Interviewer: The target is a bacterial BlaI/MecI/CopY family transcriptional regulator: MSTTKSIKPTESELEILQVLWEKGTASVREVHEQLLKVKDAGYTTTLKLMQIMFEKGLVKRDDSIKTHIYQAAVSREKHKNICWVK

The starting antibody Fv, with its heavy (HC) and light (LC) chains each numbered sequentially, is: VH: QVQLQESGPGLVKPSETLSLTCTVSGGSISGYAWSWIRQPPGKGLEWIGYIIDSEYTAYNPSLKSRVTISVDTAKNQFSLNLNSVTAADTAVYYCAREGVGYEDGQPAGFGMGVWGQGTPVTVSS VL: DIVMTQSPLSLPVTPGEPASMSCRSSQSLVDSDGDNLLDWYLQKPGQSPQLLIYLASNRFSGVSDRFSGSGSGTNFTLKISRVEAEDVGVYYCMQSLQDPMTFGPGTKVDIK

Designer: All structures and binding effects here are computed rather than measured.

Interviewer: What happens in the first round, with HC Tyr56→His, HC Gly109→Val and LC Ser32→Asp?

Designer: HC Tyr56 hydrogen-bonds to target Glu13 and Lys56 and rests against target Leu49 and Ile52. The backbones of HC Gly109 and LC Ser32 bond to target Tyr43 and Thr67, respectively. The result is a large predicted loss. No reliable binding arrangement emerges, so the contacts cannot say which mutation is responsible.

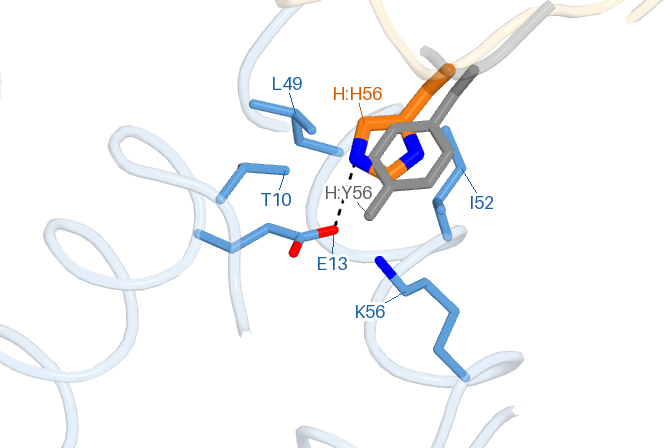
HC Tyr56→His near target Glu13, Leu49, Ile52 and Lys56, with the old side chain gray, the new one orange and target residues blue. Dashes in these pictures mark polar contacts in a single prediction; the description keeps to bonds found in a majority of the models.

Interviewer: What about HC Gly31→Ala with HC Tyr56→Arg?

Designer: HC Gly31 only grazes target Ser12, Lys39 and Thr45, while the tyrosine spans target Glu13 and Lys56. The pair is predicted to impair binding severely, leaving the antibody's placement uncertain. Arginine may be unwelcome beside that lysine, though its effect is not isolated.

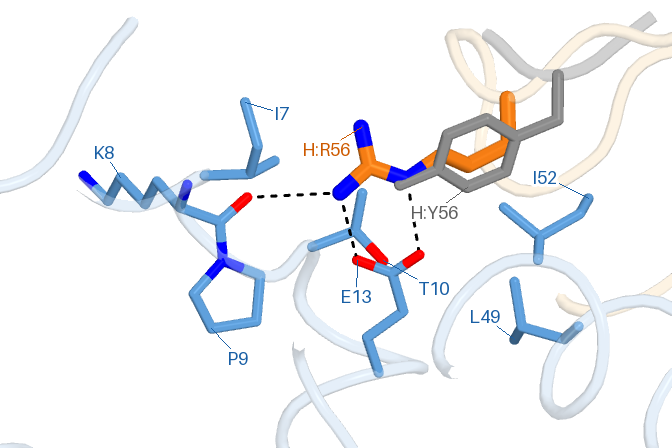
HC Tyr56→Arg near target Thr10, Glu13, Leu49 and Ile52.

Interviewer: And HC Tyr32→Thr, HC Tyr56→Asp and HC Ala108→Tyr?

Designer: HC Tyr32 brushes target Asp40 and Thr45, HC Tyr56 has the contacts already described, and HC Ala108 has no stable partner. Predicted binding is essentially unchanged, and the parent sequence stays. HC Asp56 still lies against target Leu49 and Ile52 and forms a salt bridge with target Lys56, perhaps offset by repulsion from target Glu13. The other new residues make only glancing contact.

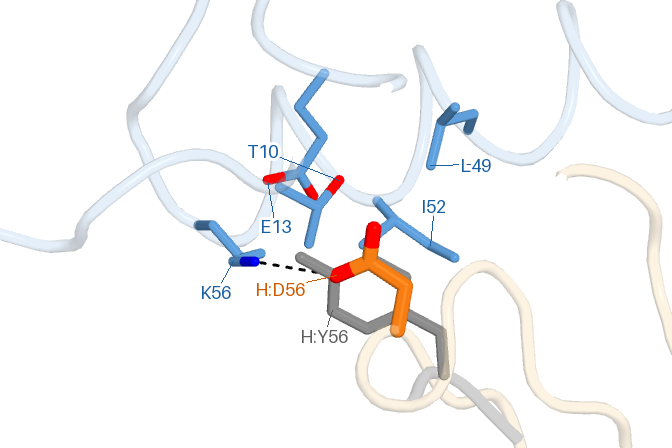
HC Tyr56→Asp near target Glu13, Leu49, Ile52 and Lys56.

Interviewer: How do HC Ile52→Phe, HC Gly109→Gln and LC Ser96→Thr fare?

Designer: HC Ile52 sits against target Lys48 and Leu49, HC Gly109 bonds to the target Tyr43 backbone, and LC Ser96 skims target Thr44 and Lys48. The modelled interaction gets much weaker, with no dependable structure. All three residues grow, so crowding is one possible cause.

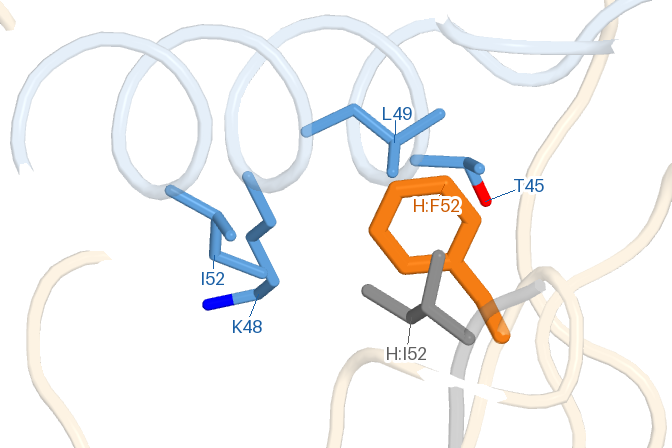
HC Ile52→Phe, overlaid on the parent structure, near target Thr45, Lys48, Leu49 and Ile52.

Interviewer: What does LC Asp99→Glu do alone?

Designer: The aspartate forms a salt bridge with target Lys48. Replacing it is predicted to destabilize the complex greatly, and the new contacts cannot be assigned. Glutamate keeps the charge but adds a methylene, which suggests that length matters here.

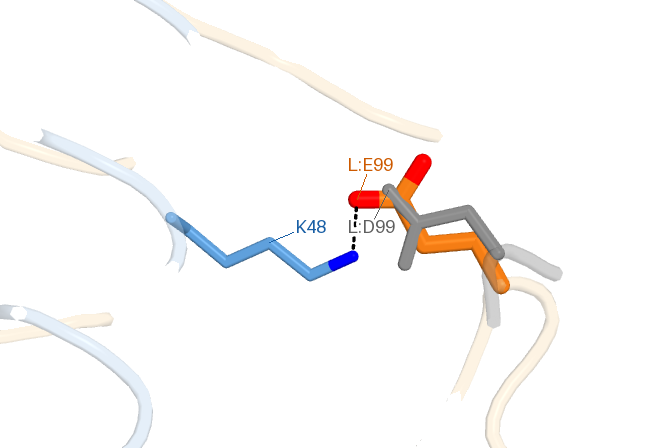
LC Asp99→Glu beside target Lys48.

Interviewer: The next round pairs HC Tyr32→Ser with HC Glu98→Asp. What follows?

Designer: HC Tyr32 touches the target lightly, but HC Glu98 hydrogen-bonds to both the backbones and side chains of target Thr44 and Thr45. The predicted loss is large, and no clear binding mode remains. The shorter aspartate may not reach those threonines, although the serine could contribute.

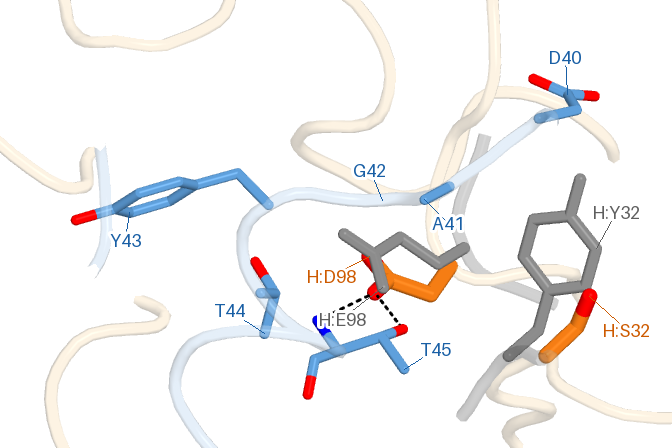
HC Glu98→Asp and HC Tyr32→Ser beside the target stretch from Asp40 to Thr45.

Interviewer: What about HC Gly31→Phe and HC Phe110→Gln?

Designer: The glycine hardly reaches target Ser12, Lys39 and Thr45, and HC Phe110 leans on target Tyr43. Together the mutations are predicted to improve binding, and both enter the parent sequence. HC Phe31 nestles among target Ser12, Ile16, Leu35, Lys39, Ala41, Thr45 and Leu49. HC Gln110 keeps the tyrosine contact and hydrogen-bonds to target Thr44, while HC Gly109 loses its backbone bond. Filling a partly hydrophobic pocket and pairing a hydroxyl could both help, but their shares cannot be separated.

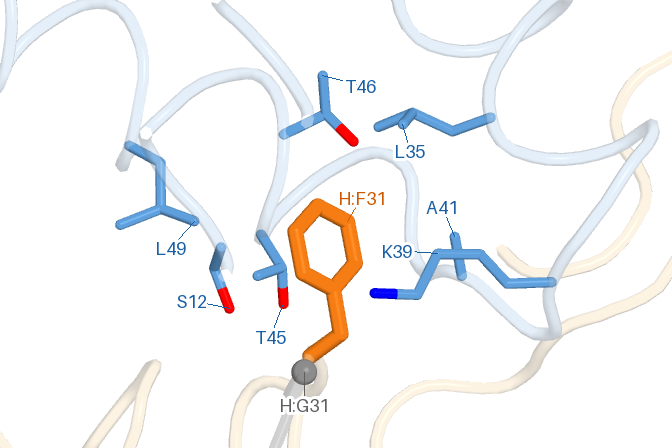
HC Gly31→Phe among target Ser12, Leu35, Lys39, Ala41, Thr45 and Leu49.

Interviewer: On that background, what does HC Gly109→Asn do?

Designer: This glycine now lacks any steady contact. With asparagine the modelled interaction gets stronger, so the mutation is kept. HC Asn109 lies against target Tyr43 and Leu47 and hydrogen-bonds to target Thr44. The backbones of HC Tyr32 and HC Pro107 gain bonds to target Thr45 and Arg29, respectively, although LC Asp33 loses its bond to target Tyr43. A compact amide may supply a polar partner while helping the loop settle.

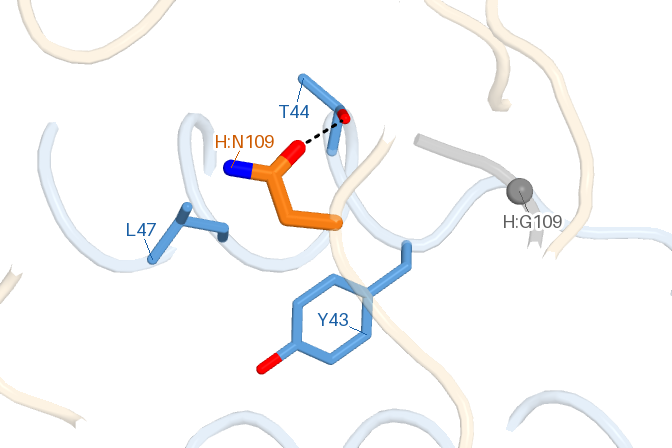
HC Gly109→Asn near target Tyr43, Thr44 and Leu47, with the previous binder overlaid on the new structure.

Interviewer: And HC Gln106→Lys with LC Met101→Arg?

Designer: HC Gln106 rests against target Arg29, and LC Met101 has no lasting contact. These changes are predicted to impair binding sharply, without a trustworthy placement. Both add positive charge, which may suit a surface bearing target Arg29 and Lys48 poorly.

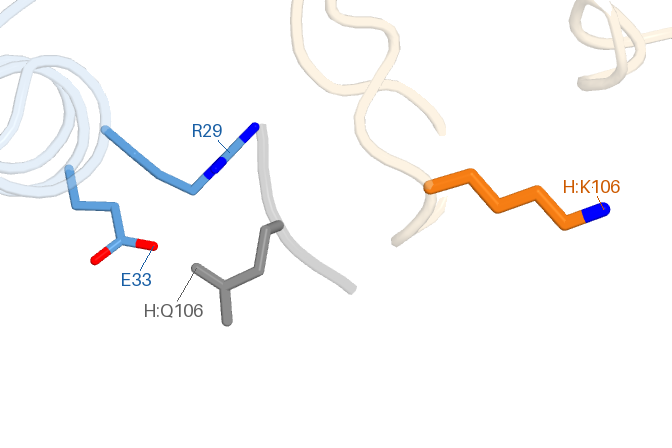
HC Gln106→Lys, overlaid on the parent structure, near target Arg29 and Glu33.

Interviewer: What comes of HC Phe31→Gly with HC Glu98→Asp?

Designer: The phenylalanine fills the pocket by target Leu35 and Leu49, and the glutamate bonds to target Tyr43, Thr44 and Thr45. The modelled interaction becomes far weaker, and its geometry is unresolved. Emptying the pocket and shortening the acid are both plausible causes. HC Asp98 has now appeared in two large predicted losses, though never alone.

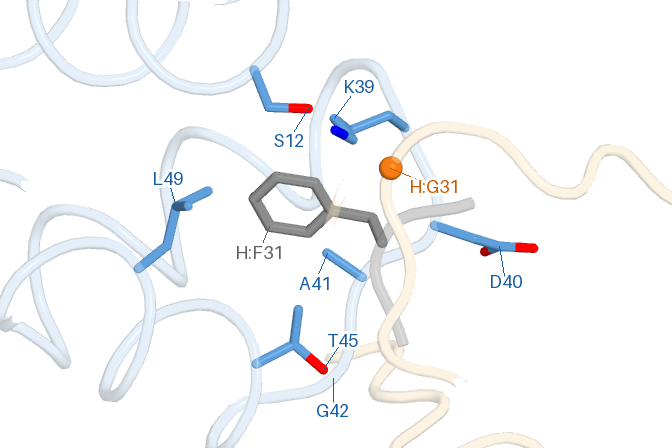
HC Phe31→Gly near target Ser12, Lys39, Ala41, Gly42, Thr45 and Leu49.

Interviewer: How about HC Ala108→Asp by itself?

Designer: The alanine just brushes target Tyr43. This mutation is predicted to destabilize the complex and is dropped. The aspartate only grazes target His32 and Tyr43. Some contacts appear elsewhere, but HC Pro107 loses its bond to target Arg29, and HC Tyr32 its bond to target Asp40. The cost may be indirect, through a shifted loop.

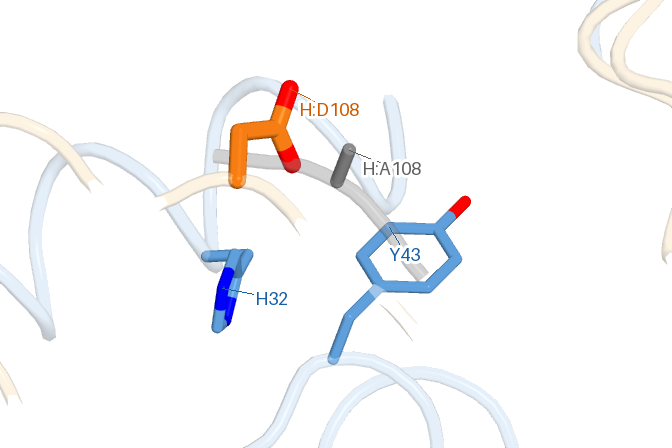
HC Ala108→Asp near target His32 and Tyr43, with the previous binder overlaid on the new structure.

Interviewer: What happens with HC Glu55→His and HC Asn109→Tyr?

Designer: HC Glu55 scarcely meets target Thr10, whereas HC Asn109 bonds to target Thr44 beside Tyr43 and Leu47. A large predicted loss follows, with no credible arrangement to inspect. Valine, glutamine and tyrosine at HC 109 may all fit less well than asparagine, but each comes with other mutations.

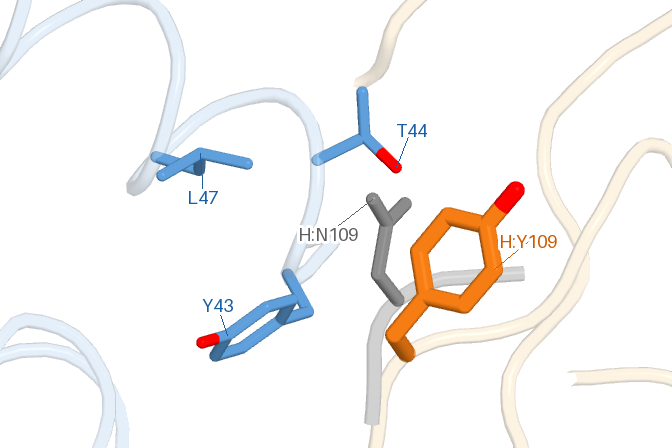
HC Asn109→Tyr near target Tyr43, Thr44 and Leu47.

Interviewer: How does LC Asp99→Glu behave in the current parent sequence?

Designer: The aspartate still pairs with target Lys48. Again the swap is predicted to impair binding greatly. This time the salt bridge survives, but among other shifts HC Pro107 loses contacts with target Arg29 and His32, and HC Asn109 comes away from target Tyr43. The longer acid may nudge the antibody out of position, though the contacts do not fully explain so large an effect.

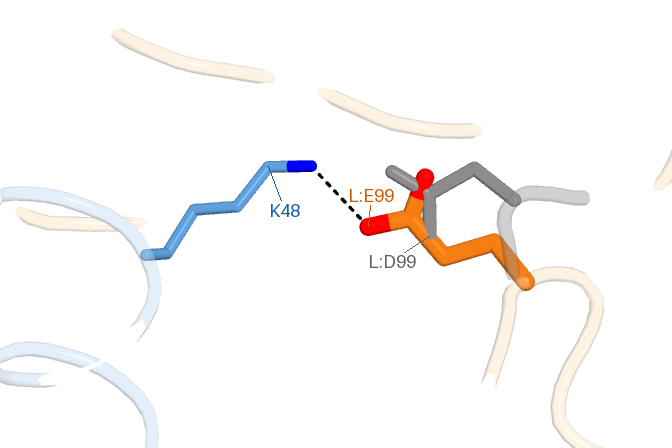
LC Asp99→Glu next to target Lys48.

Interviewer: What about HC Tyr50→Glu, HC Ala58→Ser and HC Val100→Gly?

Designer: HC Tyr50 lies against target Lys48, and the other two have no steady partners. The combination is predicted to stabilize the complex and becomes the parent sequence. HC Glu50 keeps the lysine contact and adds a salt bridge, HC Gly100 bonds backbone to backbone with target Asp40, and HC Ser58 stays unengaged. Some packing by HC Pro107 and HC Asn109 is lost. Charge pairing and a more flexible loop may both help, but neither is isolated.

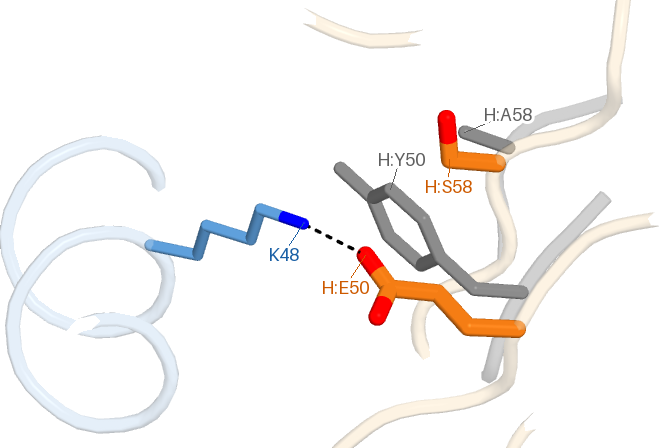
HC Tyr50→Glu and HC Ala58→Ser with target Lys48.

Interviewer: And HC Asp53→Ala, HC Ala108→Pro and HC Gln110→Val?

Designer: HC Asp53 hydrogen-bonds to target Thr10 and Ser12, close to the like charge of target Glu13. HC Ala108 skims target Arg29, His32 and Leu36, and HC Gln110 bonds to target Tyr43 and Thr44. The modelled interaction gets weaker, so the parent sequence stands. HC Ala53 touches target Leu49, and the proline and valine rest on target Tyr43. HC Glu55 takes over bonding to target Thr10 and Ser12, but HC Glu98 loses bonds to target Thr44 and Thr45. Nonpolar contact seems not to repay the disrupted hydrogen bonds.

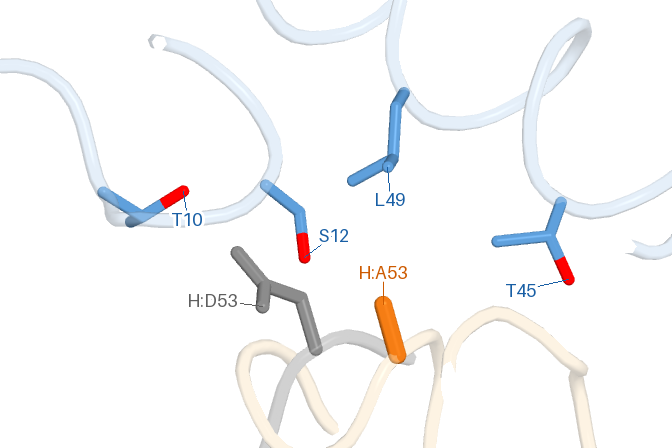
HC Asp53→Ala near target Thr10, Ser12, Thr45 and Leu49.

Interviewer: Which design is best overall?

Designer: The one with the HC mutations Gly31→Phe, Tyr50→Glu, Ala58→Ser, Val100→Gly, Gly109→Asn and Phe110→Gln, and an unchanged LC. It shows a large predicted gain over the start, with a confidently modelled interface: VH: QVQLQESGPGLVKPSETLSLTCTVSGGSISFYAWSWIRQPPGKGLEWIGEIIDSEYTSYNPSLKSRVTISVDTAKNQFSLNLNSVTAADTAVYYCAREGGGYEDGQPANQGMGVWGQGTPVTVSS VL: DIVMTQSPLSLPVTPGEPASMSCRSSQSLVDSDGDNLLDWYLQKPGQSPQLLIYLASNRFSGVSDRFSGSGSGTNFTLKISRVEAEDVGVYYCMQSLQDPMTFGPGTKVDIK

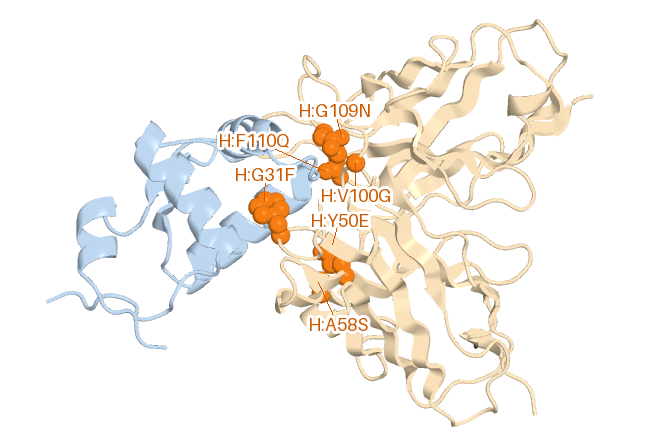
The whole final complex, with the target pale blue, the binder pale orange and side chains that differ from the start as orange spheres.

Interviewer: So what does this target want from a binder?

Designer: The predictions favor an aromatic ring at HC 31, in the pocket lined by target Ile16, Leu35 and Leu49. They favor hydrogen-bonding partners along target Asp40 to Thr45, supplied by HC Glu98, HC Asn109, HC Gln110 and the backbone of HC Gly100. Of the retained mutations, only the asparagine has a predicted benefit shown on its own.

Acids meet the target's basic residues: HC Glu50 and LC Asp99 at target Lys48, and LC Asp35 at target Arg29. Around them, HC Asp53 bonds to target Thr10 and Ser12, HC Tyr56 to target Glu13 and Lys56, and LC Asp31 and LC Asp33 to target Tyr43.

The predictions most directly disfavor lengthening LC Asp99 to glutamate or placing aspartate at HC 108. With less certainty, because the mutations come in groups, they also disfavor shortening HC Glu98, putting larger or β-branched residues at HC 109, adding positive charge near the target's basic residues, and trading hydrogen bonds for nonpolar contact.